Mutating an antibody Fv against a Halanaerobium putative nucleotidyltransferase

The surface this antibody covers on the putative nucleotidyltransferase from Halanaerobium is largely acidic. Aspartates and glutamates are spread over helices, strands and loops, with several aromatic side chains and an arginine among them.

Target: MSKKYPLLFKDSKKEEKEKRRQEALTKAKEAAKVLKEKYKAEKVVLFGSVLDQDRFYLRSDVDLAVFGLKDELFYKAYAEVMNILSGFEVDLLDYKECRESFKKEIKERGVEL

Starting Fv: VH: QVQLQESGPGLVKPSETLSLTCTVSGFSIKGFLSHWVRQAPGKGLEWLGVIFDSGSSAYNTPFTSRLTISVDTSKNQFSLKLSSVTAADTAVYYCARLSQRSLGHWGQGTLVTVSS VL: EIVLTQSPDFQSVTPKEKVTITCRASQSIRFHLHWYQQKPDQSPKLLIKHADVLESGIPSRFSGSGSGTDFTLTINSLEAEDAATYYCQQGKELSATFGQGTKLEIK

This is the structural model for those sequences.
Amino acid sequence: MSKKYPLLFKDSKKEEKEKRRQEALTKAKEAAKVLKEKYKAEKVVLFGSVLDQDRFYLRSDVDLAVFGLKDELFYKAYAEVMNILSGFEVDLLDYKECRESFKKEIKERGVEL
Amino acid sequence: QVQLQESGPGLVKPSETLSLTCTVSGFSIKGFLSHWVRQAPGKGLEWLGVIFDSGSSAYNTPFTSRLTISVDTSKNQFSLKLSSVTAADTAVYYCARLSQRSLGHWGQGTLVTVSS
Amino acid sequence: EIVLTQSPDFQSVTPKEKVTITCRASQSIRFHLHWYQQKPDQSPKLLIKHADVLESGIPSRFSGSGSGTDFTLTINSLEAEDAATYYCQQGKELSATFGQGTKLEIK
Repeated sequence: MSKKYPLLFKDSKKEEKEKRRQEALTKAKEAAKVLKEKYKAEKVVLFGSVLDQDRFYLRSDVDLAVFGLKDELFYKAYAEVMNILSGFEVDLLDYKECRESFKKEIKERGVEL
Repeated sequence: QVQLQESGPGLVKPSETLSLTCTVSGFSIKGFLSHWVRQAPGKGLEWLGVIFDSGSSAYNTPFTSRLTISVDTSKNQFSLKLSSVTAADTAVYYCARLSQRSLGHWGQGTLVTVSS
Repeated sequence: EIVLTQSPDFQSVTPKEKVTITCRASQSIRFHLHWYQQKPDQSPKLLIKHADVLESGIPSRFSGSGSGTDFTLTINSLEAEDAATYYCQQGKELSATFGQGTKLEIK
């Protein structure tokens, strides 16, 4: 290991990706607050590659699962979440409608916001 | 029971405007996305556009200059106007509801023929 | 713009056979791919949502798989009533664009 020359081991795209990931985490918390307070969602869970600095690329989606959101509010809520997360591709998923593999990931590895 | 029903003239002359209305019963269109899809005889499904209950809309690129979709939430209806039609616009026109990213509810379709 | 390309365009099939239809997206749509069946003179009918979730009331011989850009609809042990045209549709964007369709006919 070369602790003497840390800049030689830095990936400039890795630093840019981590800064973008941190921005996504901050904005996702803002979106979750709106989903719970304005749209009365029971809870919001962040999942997927945004939780993993090695898997979150510059074009990666931000994955949010919402619980207890009324169907007639889904697209209004989604539009507001997209605005809050401007600059990111956002997947807002209704937990009850998603694939079983995603339900398992959300329950086991997701971060409640 | 959710139902969608297309209505409008079945015959339209070339260069005129095709006008259709979708009447929805069994649910409010508020909060859902309303779509128009068409199918020329013997051809595949062609997405035309979508409208939110706010009146915000998006159109398939080939139609952006000719297509207008509108909504009247008080009547639980949304409408399509396609201007400057030609024989190529002859098709069955469907209205459909998007819910949770898929089109689970469709009207029965109405044939519109563009002929002199 | 997301383009969906189905294969094959047409297939003549024998009852009881396994049938596979593919849909390829021009860019990743993750799992936001839906399948529809359309019989002559009928509206499209949703079969499978989110690539592999079977819609209520659809026979279990239908299944879907895939993610990203490559998706498959499978009919295990084809029935005569399954003669129809099948469409994929992307739900990643609000534009509900369709594949060109795959027509299945019974021999």

The structures are all computed, so read every effect on binding as a prediction, not a measurement. Numbering is sequential along each chain, and antibody residues are marked heavy or light. Each variant is made from the best design so far, which I call the parent sequence.

The heavy L33→T/R101→Y variant is predicted to be a far weaker binder than the parent sequence. Heavy L33 in CDR-H1 rests against target Y75, while heavy R101 in CDR-H3 hydrogen-bonds to target Y75 and Y78 and forms a salt bridge with D91. The variant has no reliable pose, but threonine offers less hydrophobic surface and tyrosine cannot replace the charge.

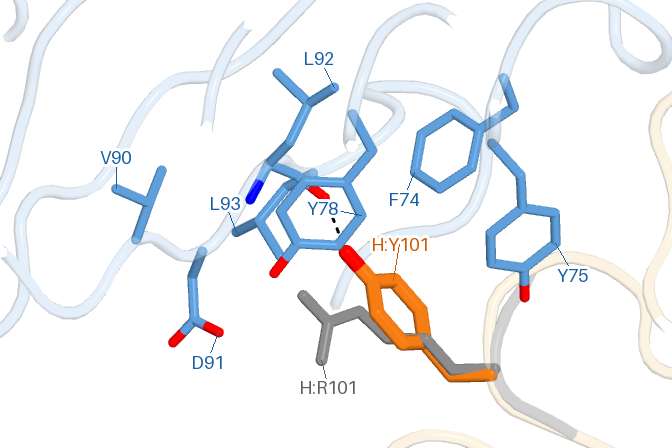
Heavy R101→Y near target Y75, Y78 and D91, with the old side chain gray, the new one orange and target residues blue. The close-ups each come from a single predicted structure, whose polar contacts are dashed; the text follows the consensus of the predictions, so the two can differ.

With heavy R101→K/light R30→E/light H50→Y, predicted affinity falls sharply. Light R30 in CDR-L1 pairs with target D61, D63 and D91, so glutamate there probably meets repulsion. Lysine keeps the charge of heavy R101 without its flat guanidinium group, and light H50 in CDR-L2 only grazes the target beforehand. No dependable pose emerges, and the effects cannot be separated.

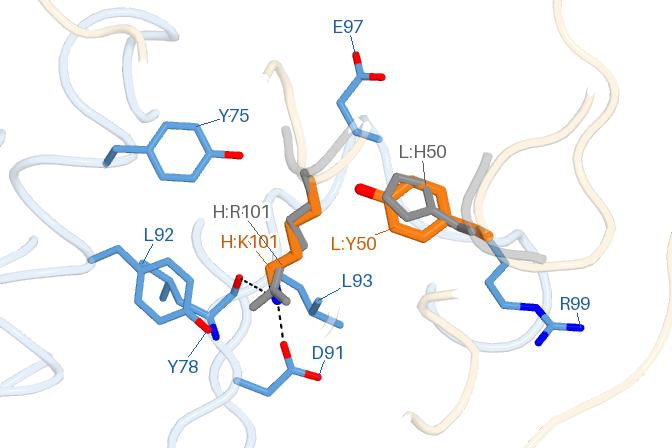
Heavy R101→K and light H50→Y with target Y78, D91, E97 and R99.

According to the structural model, heavy F32→K/R101→S greatly decreases binding. Heavy F32 in CDR-H1 lies against target D71 and E72, where lysine looks plausible, but serine is probably too short to reach target Y78 and D91 as arginine does. The variant's placement is uncertain.

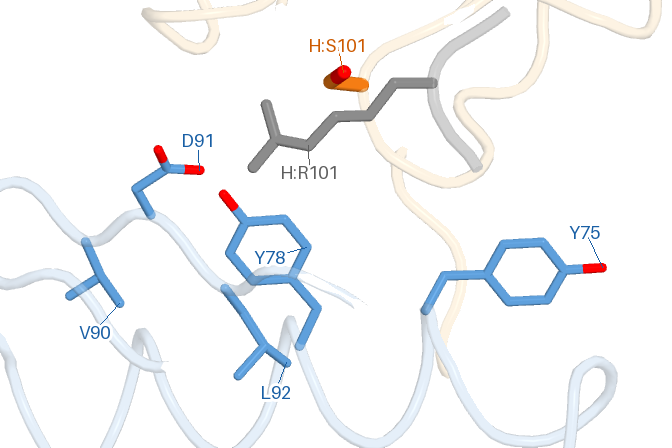
Heavy R101→S beside target Y75, Y78 and D91.

For heavy S34→W/light L94→I, computed affinity improves, and both mutations enter the parent sequence. Heavy position 34 in CDR-H1 has no steady target contact before or after, and light position 94 in CDR-L3 gives up a faint touch on target Y75. The contacts do not explain this gain.

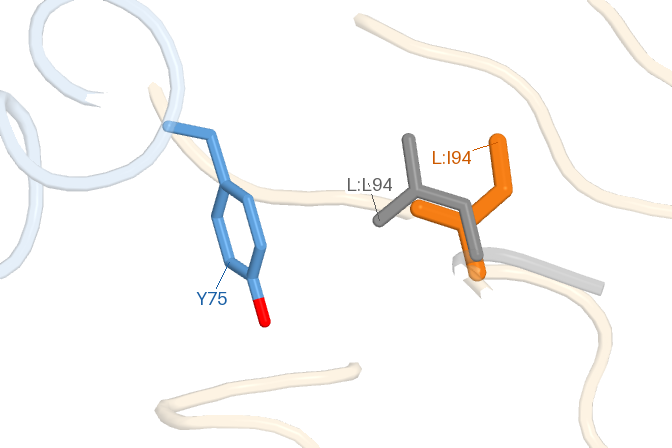
Light L94→I and target Y75.

Heavy K30→S/Q100→P comes out far worse than the parent sequence in the prediction. Heavy position 30 in CDR-H1 just brushes target E72 either way. Heavy Q100 in CDR-H3 sits against target F74, D94 and E97 and hydrogen-bonds to D94, whereas proline meets only target Y75. The loop seems to rearrange: heavy R101 leaves target Y78 and picks up D71 and D94, and heavy L98 loses target Y75.

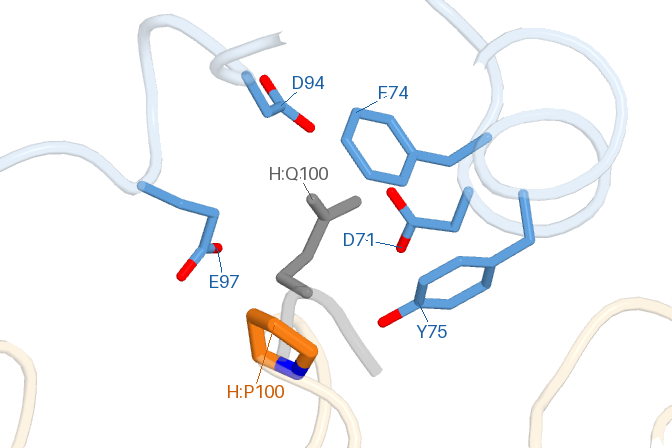
Heavy Q100→P among target F74, Y75, D94 and E97.

Going by the model, I expect heavy F52→Y/light R30→Y/light F31→I to weaken binding severely. Heavy F52 in CDR-H2 has no stable contact in the parent sequence. The likelier costs are in CDR-L1, which loses the charge of light R30 and the ring that light F31 lays on target L93, R99 and F102. There is no trustworthy pose to check this against.

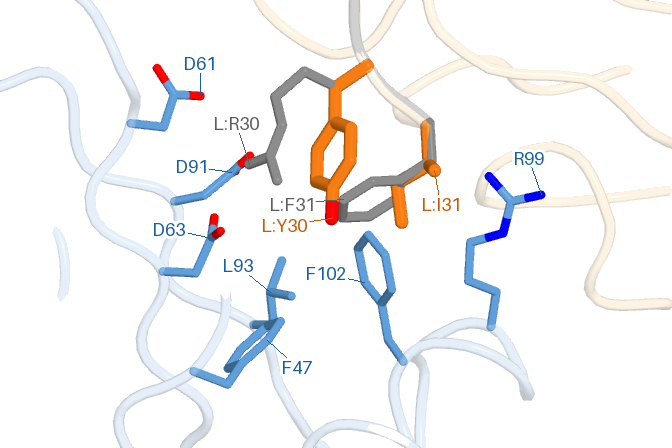
Light R30→Y/F31→I laid onto the parent sequence's pose, with target D61, D63, D91, L93 and F102.

The light H50→K/A51→E variant is a weaker predicted binder than the parent sequence. In CDR-L2, lysine trades histidine's packing on target E97 for a hydrogen bond to its backbone, and glutamate turns a marginal contact with target R99 into a salt bridge. However, heavy Q100 loses target F74. Perhaps the new polar contacts do not repay the lost packing and the cost of shedding water.

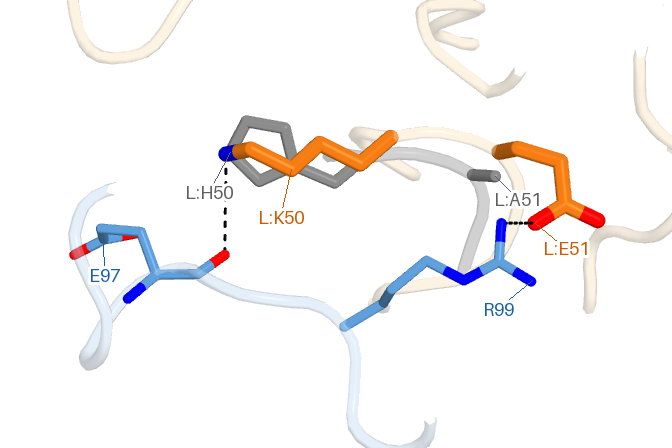
Light H50→K/A51→E facing target E97 and R99.

With heavy G31→S/light F31→M, modelled affinity decreases. Serine in CDR-H1 settles against target E72, which glycine only skims, and light I94 gains contact with target Y75. Methionine still reaches target L93, R99 and F102, so the contacts show no obvious loss. A rigid ring may suit that patch better, or the glycine may matter to its loop.

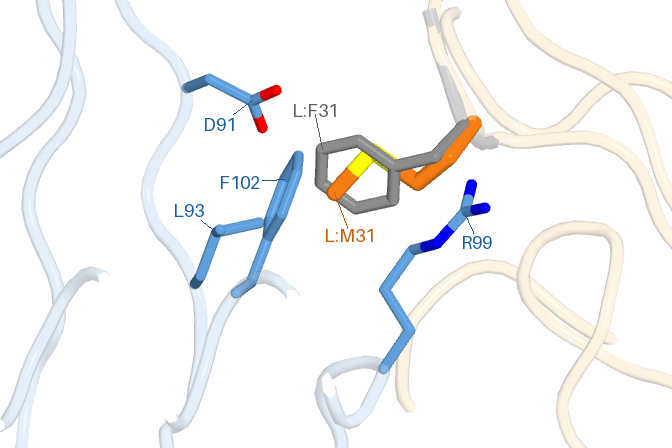
Light F31→M against target L93, R99 and F102.

The model has heavy S99→N/light K49→V decreasing binding. Heavy position 99 in CDR-H3 stays at the fringe of target Y75. Valine removes the salt bridge between light K49, a framework residue, and target E97, and the backbone hydrogen bond between heavy R101 and target Y75 also goes. Either loss could contribute.

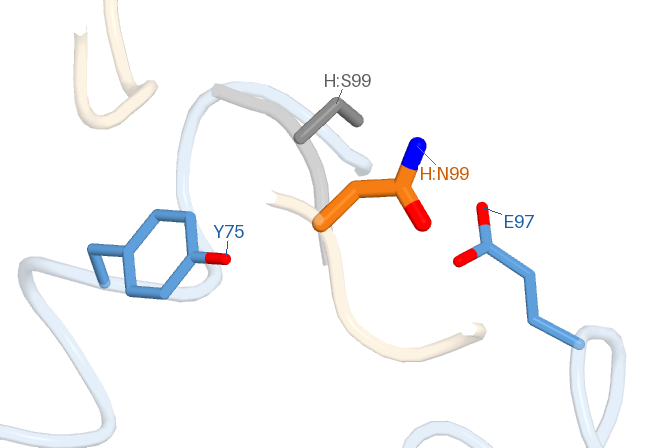
Heavy S99→N near target Y75 and E97.

For heavy R101→N/light H50→I, predicted affinity is diminished. Asparagine keeps the backbone hydrogen bond with target Y75 but loses Y78 and the D91 salt bridge. Isoleucine moves the packing at light position 50 from target E97 to C98 and R99, apparently without making up for the arginine.

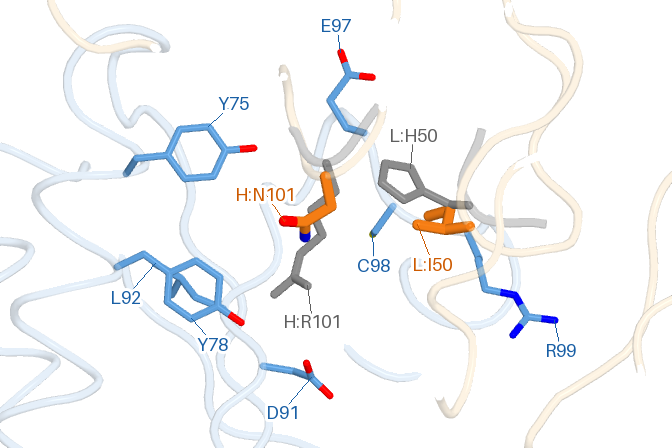
Heavy R101→N and light H50→I with target Y75, Y78, D91, C98 and R99.

Heavy G31→I/light H50→S is computed to be far worse than the parent sequence. Isoleucine puts a branched side chain where glycine lies close to target D71, E72 and Y75, and serine probably forfeits histidine's packing on target E97. Crowding is only an inference, since the model finds no convincing arrangement.

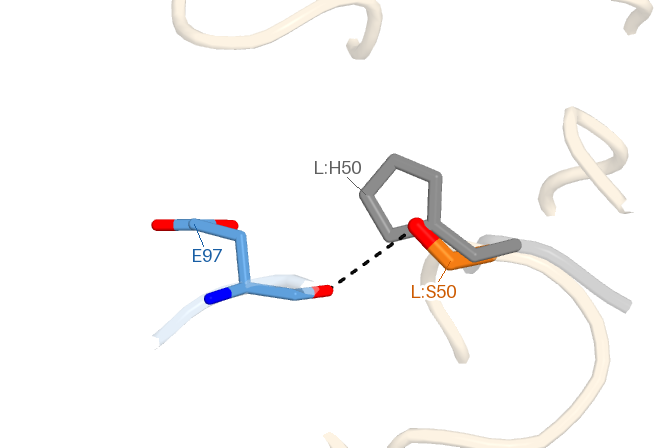
Light H50→S next to target E97.

I expect from the model that heavy G31→P/L98→G weakens binding greatly. Proline restricts the CDR-H1 backbone, while glycine removes the CDR-H3 side chain that leans on target Y75. Both could disturb loop shape, although the bound geometry is unresolved.

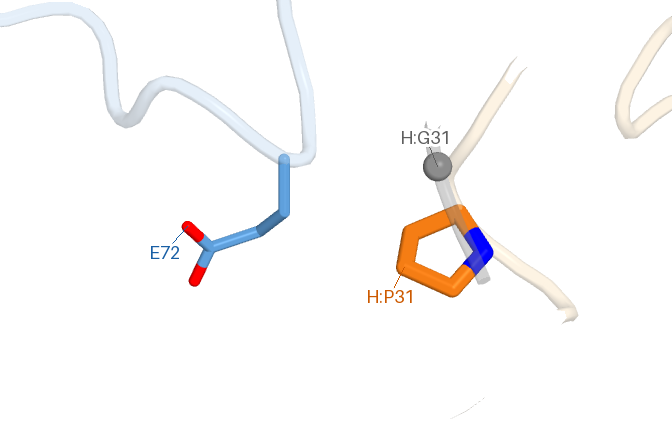
Heavy G31→P beside target E72.

The heavy Q100→K/light K49→D variant, set against the parent sequence, is predicted to bind more weakly. Heavy K100 keeps contact with target F74 and forms a salt bridge with E97, but drops the hydrogen bond to D94. Light D49 loses lysine's bridge to target E97, and its negative charge probably suits this acidic neighbourhood poorly.

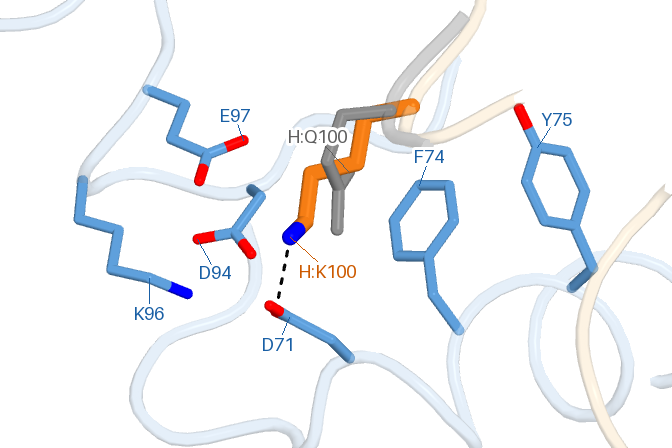
Heavy Q100→K among target F74, Y75, D94 and E97.

With heavy L98→E/light S95→P, predicted affinity increases, and both mutations are carried forward. Glutamate preserves leucine's packing on target Y75 and adds a hydrogen bond to it, while contact with target F74 passes from heavy Q100 to heavy R101. Light position 95 has no steady target contact either way, but proline may stiffen CDR-L3, so neither mutation can take sole credit.

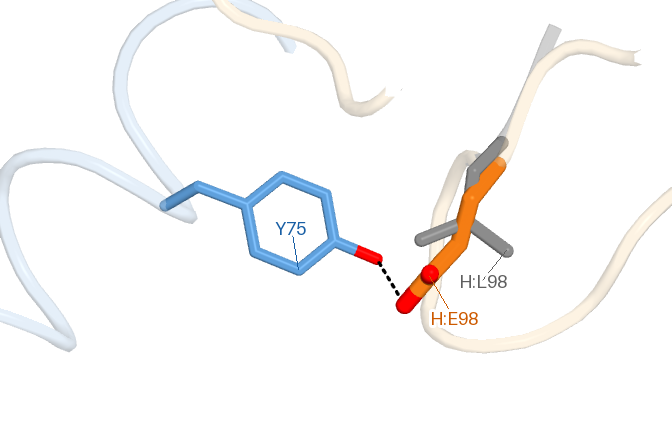
Heavy L98→E against target Y75.

According to the model, heavy S99→K/heavy Q100→Y/light K49→R increases binding, and all three are kept. Tyrosine retains glutamine's hydrogen bonds with target Y75 and D94, loses one to D71, and adds packing on F74. Light R49 keeps the salt bridge to target E97 while also pressing against it and bonding to its backbone. Heavy K99 hardly reaches the target. The fuller contact around target F74 and E97 plausibly explains the joint gain.

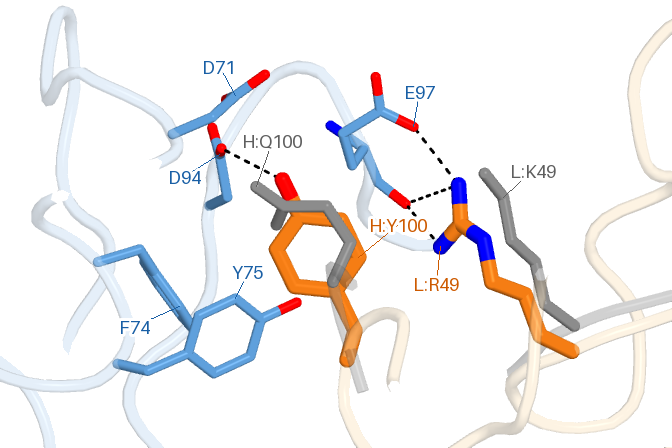
Heavy Q100→Y and light K49→R with target F74, Y75, D94 and E97.

That variant is the best overall and is predicted to bind far better than the start. It carries heavy S34→W/L98→E/S99→K/Q100→Y and light K49→R/L94→I/S95→P.

Final Fv: VH: QVQLQESGPGLVKPSETLSLTCTVSGFSIKGFLWHWVRQAPGKGLEWLGVIFDSGSSAYNTPFTSRLTISVDTSKNQFSLKLSSVTAADTAVYYCAREKYRSLGHWGQGTLVTVSS VL: EIVLTQSPDFQSVTPKEKVTITCRASQSIRFHLHWYQQKPDQSPKLLIRHADVLESGIPSRFSGSGSGTDFTLTINSLEAEDAATYYCQQGKEIPATFGQGTKLEIK

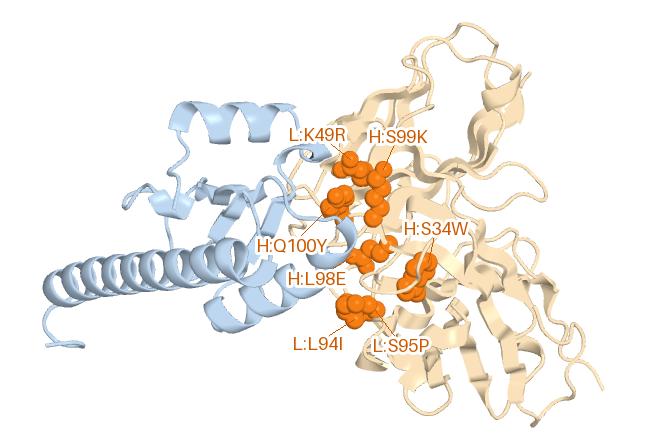
The whole final complex, with the target pale blue, the binder pale orange and side chains that differ from the start as orange spheres.

The predictions favor positive side chains aimed at specific target carboxylates: heavy R101 at D91, light R30 at D61, D63 and D91, light K92 at D61, and light R49 at E97. Around target Y75 they favor packing from heavy F32, L33 and F52, with heavy E98 alongside. Heavy position 100 suits a residue that both packs and hydrogen-bonds to target D94, as tyrosine does. Light F31 supplies a ring for target L93 and F102, and light D52 pairs with target R99.

They disfavor variants that replace heavy R101, heavy G31, light R30, light F31 or light H50, remove the positive charge at light position 49, or put proline at heavy position 100. Those mutations all come with others, so treat each warning as a pattern across variants rather than an isolated effect.